Antibody substitutions against a tick thioesterase domain-containing protein

The target is a thioesterase domain-containing protein from Ixodidae: MERASRFIACVFQNLPYTQSFSHKVKLISWENNRALFELKVEKEHCNLNGVLHGGMASTLVDLYTATATAPAYETDKVFFSTELKMRFLAPAKLGETILLDARVLKAGKTLAYAEMDILDKATRRLLVQGTHTMFLSDKDQPSIEAR

The starting antibody Fv, with heavy (H:) and light (L:) chains each numbered sequentially, is: VH: DVQLQESGPSLVKPSQTLSLTCSVTGDLISRGGWSWIRKFPGNRLEYMGYVYASGSTDYNPSLKSRISITRDTSKNQYYLDLNSVTTEDTATYYCANEARGYWGQGTLVTVSA VL: DIVLTQSPATLSVTPGNSVSLSCRASQSIDNFLHWYQQKSHESPRLLIKAATERLSGIPSRFSGSGSGTDFTLSINSVETEDFGMYFCQQTESLNFTFGGGTKLEIK

Modelled complex:
């Protein structure tokens, strides 16, 4: 838990793209190829209607499934997304807390497959289903080992 | 209307596995998450575990070594297996989506030699 | 585990009077506290979620308040159908625990 939290902070702390959420995402548990995070939905995460922006949900799936997958690989590997599929089933409203339930399906030599359910914390209602296919490449230049 | 119905044996011997089925009608179990909860003699409720829409599970840590929750989305059923039972596991067992207010009627399981 | 302490254990009330039931958490659970009613030979019934949100179909005489560690279920003008057991539950962290219950009975 504490090591995983430091890993997340190290990866994201200097990435401007994540600054609206990375310090607010909390790791709850990480075991057995499953990582559970939570985030309180705040104004900067929302669209104009006061609900979690679809792009924000997609970013959370992208980054936190990659984070969950990273321990399966050496630090000299770089992840590239090849497919990100999103199903938006219900809104997450401003002020609500969501769970980010990431699961590693397969960590192969060249390809990794992960998925995430985004859930309402209070009711555990399914809000978003995402799948993420990642290509593993050797690190040829300075880059983050996880996205 | 969503309805849940528990089924399984009412009597189990110590050291055996308690196995229960929850049949769900009125909703697809793949769309949400579902719980097992038990009530001991003396009105004490205990949360046992949860299966998410993804099929992932969360278990009460005190039961983690002996509990398994599985499901069959084609039958719209989910299951409880509790291994190595003792008389202390005698309780009324409920399947539920408690956050949406849906509960089965409950089934009393007695663990006795 | 987060311990939820409900008080009193038994509450005797004459129909028409108002009551308050207490649930205290051993550590902060923000607003992840839910209230259930269970009558004899029935399954539990969710009344209030997230400390204050009354479910659809629950009479307006039921209300919830509090956050953090101290929570209250209030029943204004108790009706005869309200007698039974009341439980609080926290869902801030696993294990999701229940309080020991308050029995509401006719005086």
């Amino acid at each position: 838990m504490e090591r995983a939290s430091r890993f997340i902070a190290c990866v994201f702390q200097n990435l401007p793209y994540t600054q609206s959420f990375s310090h607010k995402v909390k790791l709850i548990s990480w075991e057995n190829n499953r990582a559970l995070f939570e985030l309180k939905v705040e104004k900067e995460h929302c669209n104009l209607n006061g609900v979690l922006h679809g792009g924000m949900a997609s970013t959370l799936v992208d980054l936190y499934t990659a984070t969950a997958t990273a321990p399966a690989y050496e630090t000299d590997k770089v992840f590239f997304s090849t497919e990100l599929k999103m199903r938006f089933l219900a809104p997450a409203k401003l002020g609500e807390t969501i769970l980010l339930d990431a699961r590693v399906l397969k960590a192969g030599k060249t390809l990794a497959y992960a998925e995430m359910d985004i859930l309402d914390k209070a009711t555990r209602r399914l809000l978003v289903q995402g799948t993420h296919t990642m290509f593993l490449s050797d690190k040829d230049q300075p880059s983050i080992e996880a996205r | 209307d969503v309805q849940l119905q528990e089924s399984g044996p009412s009597l189990v011997k110590p050291s055996q596995t308690l196995s229960l089925t929850c049949s769900v009608t009125g909703d697809l179990i793949s769309r949400g998450g579902w719980s097992w909860i038990r009530k001991f003699p003396g009105n004490r409720l205990e949360y046992m575990g949860y299966v998410y829409a993804s099929g992932s599970t969360d278990y009460n840590p005190s039961l983690k070594s002996r509990i398994s929750i599985t499901r069959d989305t084609s039958k719209n059923q989910y299951y409880l297996d509790l291994n190595s039972v003792t008389t202390e596991d005698t309780a009324t067992y409920y399947c539920a989506n408690e956050a949406r207010g849906y509960w089965g009627q409950g089934t009393l399981v007695t663990v006795s030699a | 585990d987060i311990v939820l302490t409900q008080s009193p254990a038994t509450l005797s009330v004459t129909p028409g009077n108002s009551v308050s039931l207490s649930c205290r958490a051993s550590q902060s659970i923000d607003n992840f506290l839910h209230w259930y009613q269970q009558k004899s030979h029935e399954s539990p019934r969710l009344l209030i979620k997230a400390a204050t949100e009354r479910l659809s179909g629950i009479p307006s005489r039921f209300s919830g308040s509090g956050s953090g560690t101290d929570f209250t279920l209030s029943i204004n003008s108790v009706e005869t159908e309200d007698f039974g057991m009341y439980f609080c539950q926290q869902t801030e962290s696993l294990n999701f625990t229940f309080g020991g219950g308050t029995k509401l009975e006719i005086k």

None of these antibodies has been made or assayed, so every structure and binding effect is a computed prediction.

1. We begin with H:S56W in CDR-H2, which ranks far worse than the starting design, our current lead. H:Ser56 rests against target Arg34, on a strand. With tryptophan there, the model cannot place the antibody reliably, so we have no new contacts to read. The bulky indole may simply not fit.

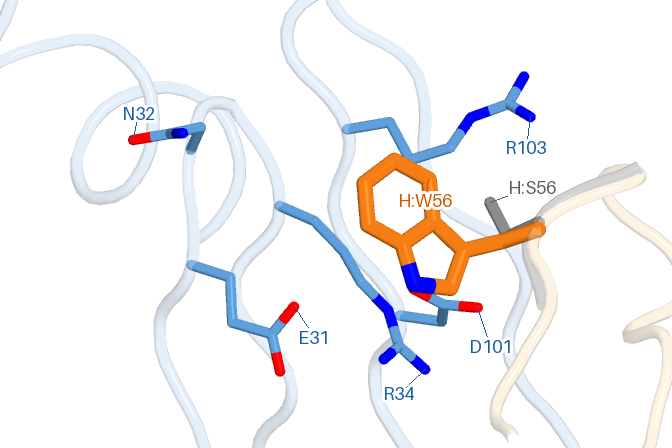
H:S56W is shown near target Arg34, Asp101 and Arg103, with the old side chain gray, the new one orange and target residues blue. Only one of the repeated predictions is pictured each time, with dashes for its possible hydrogen bonds; the discussion ignores those that don't recur across predictions.

2. Two residues back, H:S54Q also ranks far lower than the current lead. H:Ser54 only grazes target Arg103, Glu115 and Asp117. Glutamine might reach further toward those charges, but the predicted binding mode becomes uncertain. Perhaps this turn lacks room for a longer side chain.

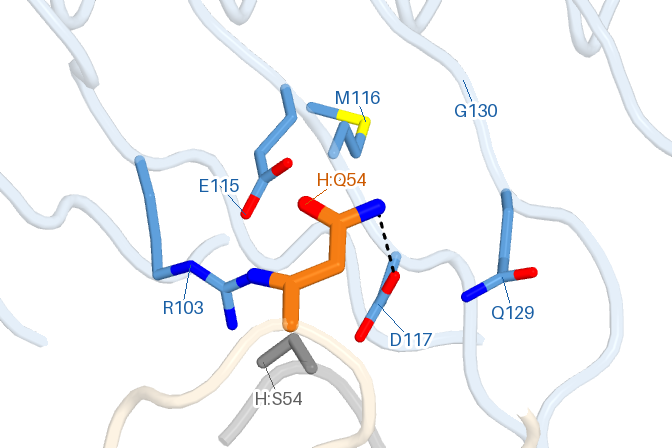
H:S54Q is shown near target Arg103, Glu115 and Asp117.

3. Staying in CDR-H2, we try H:Y52N, and computed binding goes down. The ring of H:Tyr52 lies against target Leu119, a hydrophobic strand residue. Small, polar asparagine would plausibly cover it poorly, although this candidate yields no dependable structure to check.

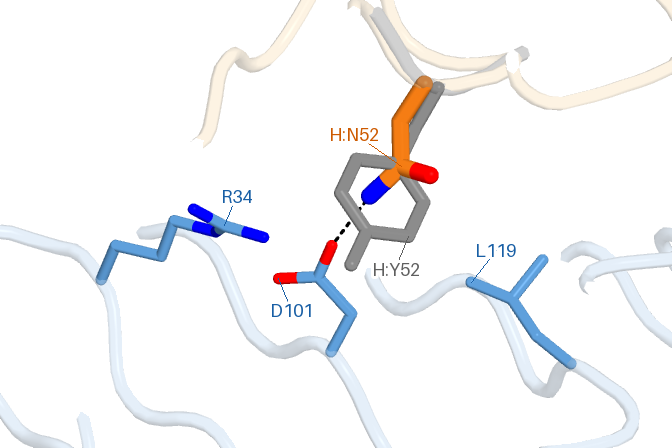
H:Y52N is shown near target Arg34, Asp101 and Leu119.

4. H:S56T ranks about level with the current lead. Threonine leans on target Arg34 as serine does, while a salt bridge from framework residue H:Lys64 to target Glu31 drops out. Position 56 seems to accept an extra methyl group, though not an indole. We keep serine.

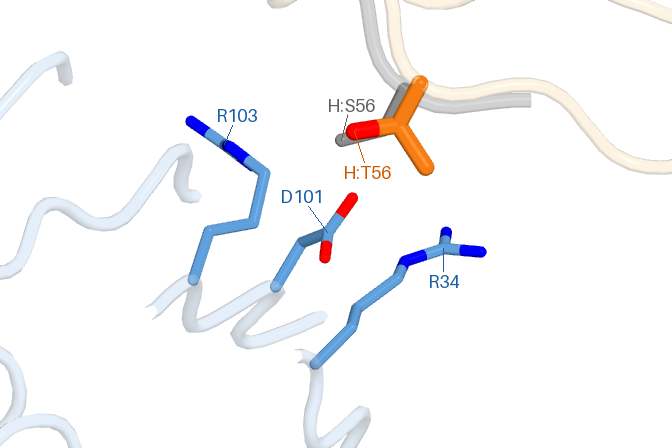
H:S56T is shown near target Arg34, Asp101 and Arg103.

5. Over in CDR-L3, L:E92Q leaves computed binding essentially unchanged. L:Glu92 forms a salt bridge and a backbone hydrogen bond with target Lys121, but sits near the like charge of target Glu38. Glutamine removes that repulsion, keeps the backbone bond and trades the salt bridge for a hydrogen bond. Gain and loss may cancel, and glutamate stays.

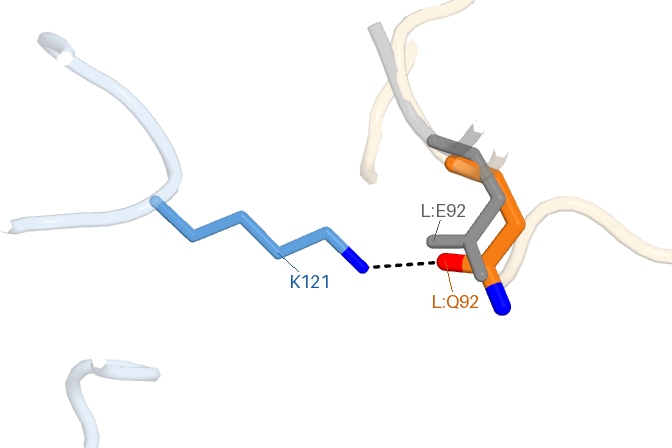
L:E92Q is shown beside target Lys121.

6. The next candidate, H:Y50K in CDR-H2, underperforms badly in silico. H:Tyr50 sits against Arg124, in the target loop running from Lys121 to Leu126. With lysine, no trustworthy complex emerges. A likely reason is that we have removed a ring and put a positive charge beside an arginine.

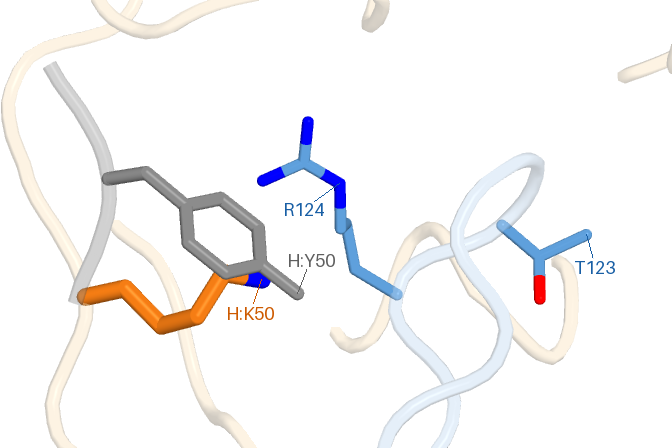
H:Y50K is shown near target Thr123 and Arg124.

7. At the same position, H:Y50H ranks higher than the current lead. Histidine keeps the contact with target Arg124 and adds a hydrogen bond to it. Target Arg125 also gains a salt bridge from H:Asp27 and contacts from H:Arg31 and H:Arg100. A compact, mostly neutral ring may let the target loop settle in more closely. This candidate becomes the current lead.

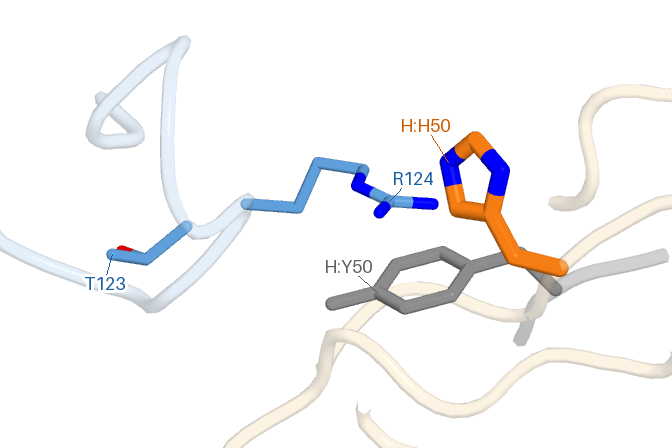
H:Y50H is shown near target Thr123 and Arg124.

8. With L:T91R in CDR-L3, computed binding goes up. L:Thr91 hardly reaches target Lys121. Arginine hydrogen-bonds to the backbone of target Ala122, and its own backbone bonds to target Arg124. L:Phe32 also gains contact with target Thr97. In exchange, target Arg124 loses its hydrogen bond to H:Ser35 and its salt bridge to H:Glu98. The new grip on the loop apparently outweighs those losses, and we carry the substitution forward.

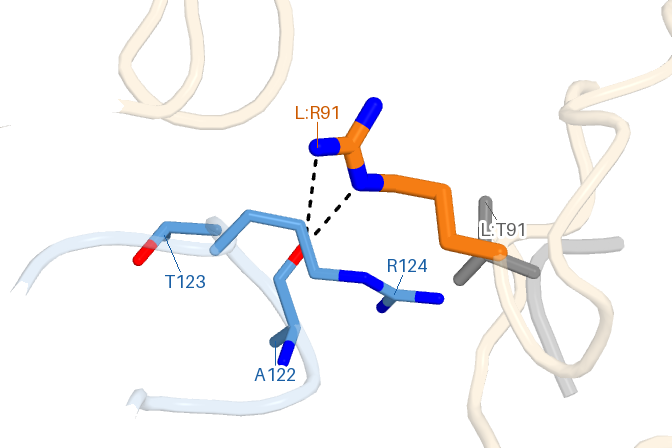
L:T91R is shown near target Ala122, Thr123 and Arg124.

9. Now a pair, H:G32T+H:A53P, which outperforms the current lead in silico. In CDR-H1, H:Gly32 only brushes target Arg124 and Arg125, whereas threonine hydrogen-bonds to the backbone of target Thr123 and lies against Arg125. In CDR-H2, H:Ala53 touches target Leu126, and proline's nonpolar ring covers both Leu126 and Leu119. H:Tyr52 gains a hydrogen bond to target Arg124, while H:Arg31 gives up its contact with target Arg125. Either substitution could be helping, and we cannot divide the credit. Both join the current lead.

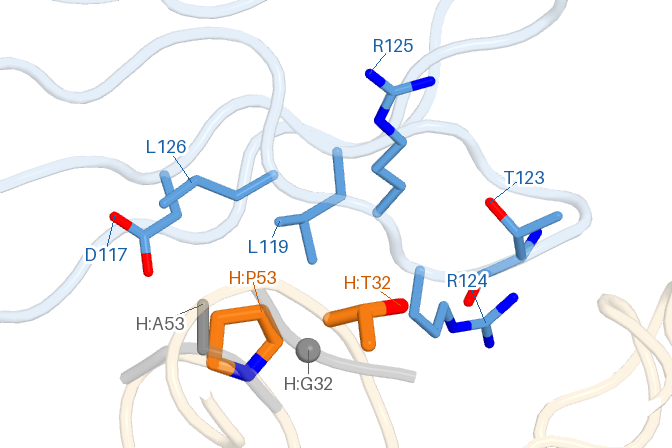
H:G32T+H:A53P is shown near target Leu119, Thr123, Arg125 and Leu126.

10. Another pair, H:Y52M+H:S54G, is computed to be unfavorable. Methionine still touches target Leu119 and Arg124 but cannot make tyrosine's hydrogen bond to the arginine. H:Ser54, by now resting on target Arg103, gives way to a glycine whose backbone bonds to target Asp117. H:His50 also loses contact with target Arg124, and L:Phe32 with target Thr97. A looser hold on Arg124 could explain the drop, but neither substitution is tested alone.

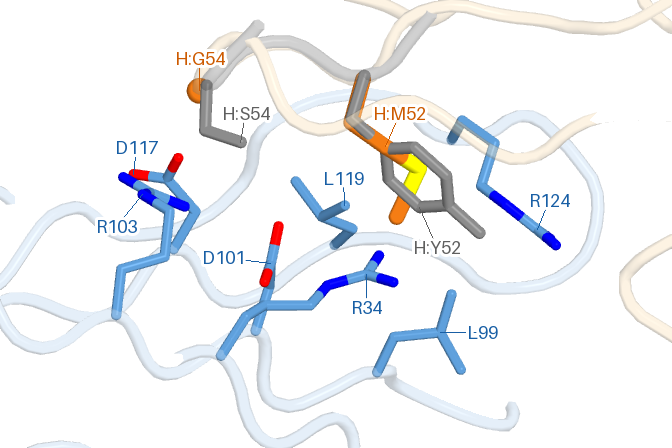
H:Y52M+H:S54G is shown near target Arg103, Asp117, Leu119 and Arg124.

11. L:R91T restores the original threonine, and the candidate ranks far below the current lead. The bond to the backbone of target Ala122 disappears, H:Tyr52 lets go of target Arg124, and H:Ala99 leaves target Thr123. Some things are gained: like-charge crowding with target Arg124 ends, H:Ser35 bonds to that arginine, H:Ser54 bonds to target Asp101, and H:Lys64 pairs with target Glu31 again. These apparently fall well short of compensating, which suggests that L:Arg91 helps seat the target loop against both chains.

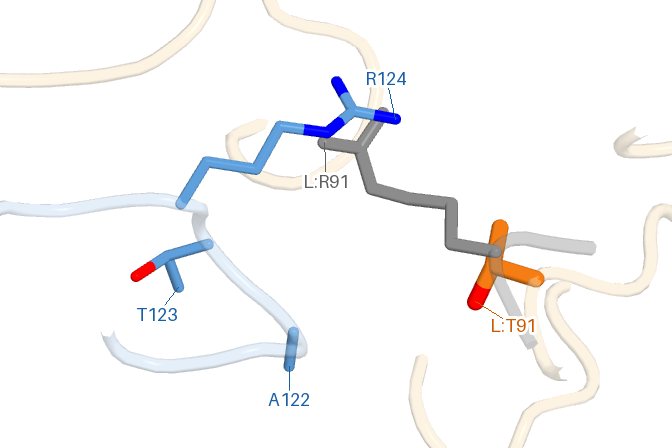
L:R91T is shown near target Ala122, Thr123 and Arg124.

12. Back in CDR-H1, H:R31S ranks about the same as the current lead. In these models, arginine and serine alike make a backbone-to-backbone hydrogen bond with target Leu126. That bond needs no particular side chain, which probably explains the tolerance. Arginine is retained.

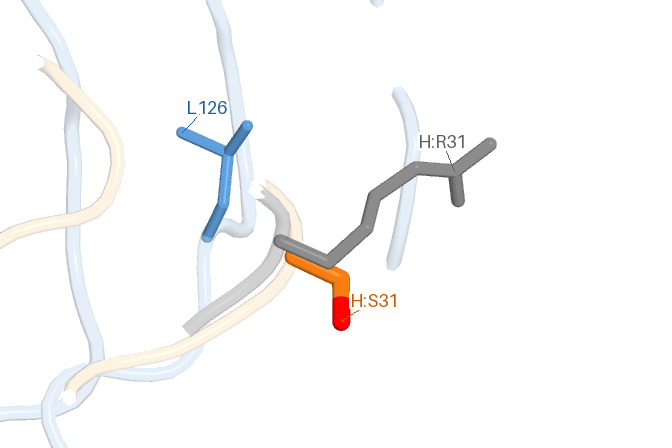
H:R31S is shown beside target Leu126.

13. Computed binding falls sharply with H:Y52F+L:S93H. H:Tyr52 contacts target Leu119 and hydrogen-bonds to Arg124, while L:Ser93, in CDR-L3, only skims that arginine. Phenylalanine lacks the hydroxyl, and histidine adds bulk nearby. Either could be responsible, and the modelled complex is too uncertain to tell us which.

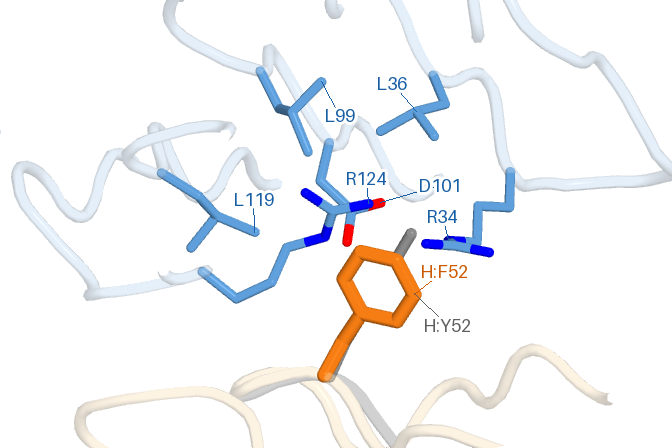
Of the pair H:Y52F+L:S93H, H:Y52F is shown near target Arg34, Leu119 and Arg124.

14. In CDR-L1, L:F32D ranks worse than the current lead. L:Phe32 spreads across target Thr97 and Lys121. Aspartate could in principle pair with the lysine, but scarcely reaches it. H:Tyr52 also loses its hold on target Arg124, and H:Ala99 on target Thr123, although the H:Lys64 salt bridge to target Glu31 returns. The ring's broad surface seems more useful here than a short side chain of complementary charge.

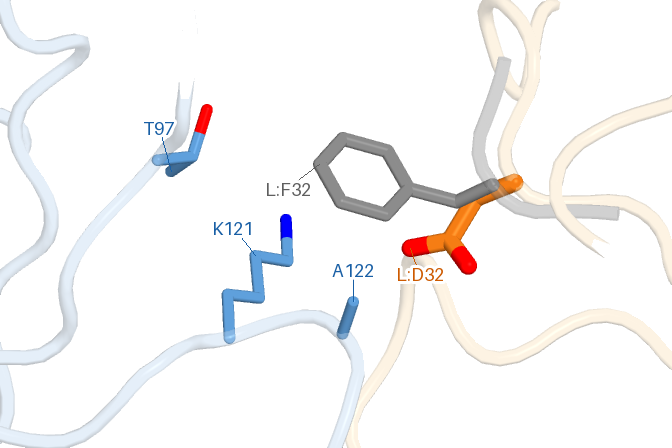
L:F32D is shown near target Thr97, Lys121 and Ala122.

The best design overall is therefore candidate 9, carrying H:G32T+H:Y50H+H:A53P+L:T91R. It ranks far higher than the starting design, and its interface is predicted with confidence.

Its sequence is: VH: DVQLQESGPSLVKPSQTLSLTCSVTGDLISRTGWSWIRKFPGNRLEYMGHVYPSGSTDYNPSLKSRISITRDTSKNQYYLDLNSVTTEDTATYYCANEARGYWGQGTLVTVSA VL: DIVLTQSPATLSVTPGNSVSLSCRASQSIDNFLHWYQQKSHESPRLLIKAATERLSGIPSRFSGSGSGTDFTLSINSVETEDFGMYFCQQRESLNFTFGGGTKLEIK

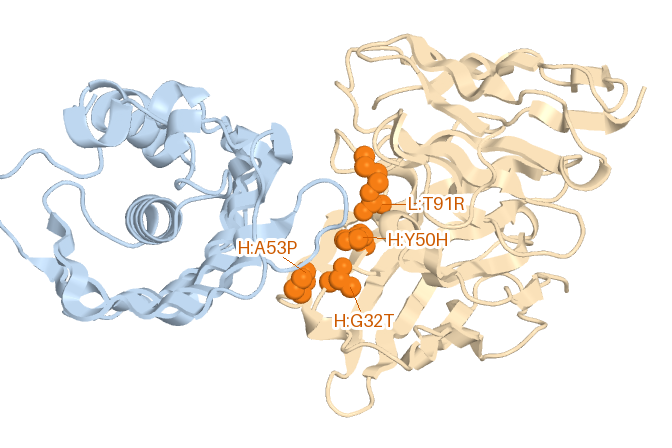
The whole final complex is shown with the target pale blue, the binder pale orange and the side chains that differ from the start as orange spheres.

So what does this target want? The predictions favor a binder that holds the Lys121 to Leu126 loop by its backbone as well as its side chains. L:Arg91, whose benefit shows in both directions, bonds to the backbone of target Ala122, and H:Thr32 to that of Thr123. Target Arg124 is surrounded by the rings of H:His50, H:Tyr52 and L:Phe96. Histidine is the preferred residue tried at H:50, although its hydrogen bond is absent from the final model. At H:52, tyrosine offers both a ring and a hydroxyl.

Around that loop, the predictions favor nonpolar cover: H:Pro53, introduced only together with H:Thr32, lies over target Leu119 and Leu126, and L:Phe32 over target Thr97 and Lys121. L:Leu94 against target Ile28 and Leu36, and the salt bridge from H:Asp58 to target Arg34, also contribute contacts but are never varied. Small residues suit H:54 and H:56, while H:31 tolerates serine and L:92 glutamine.

The predictions disfavor tryptophan at H:56, glutamine at H:54, lysine at H:50, aspartate at L:32 and a return to threonine at L:91. Every candidate that replaces H:Tyr52 also ranks lower, although only the asparagine is tried on its own.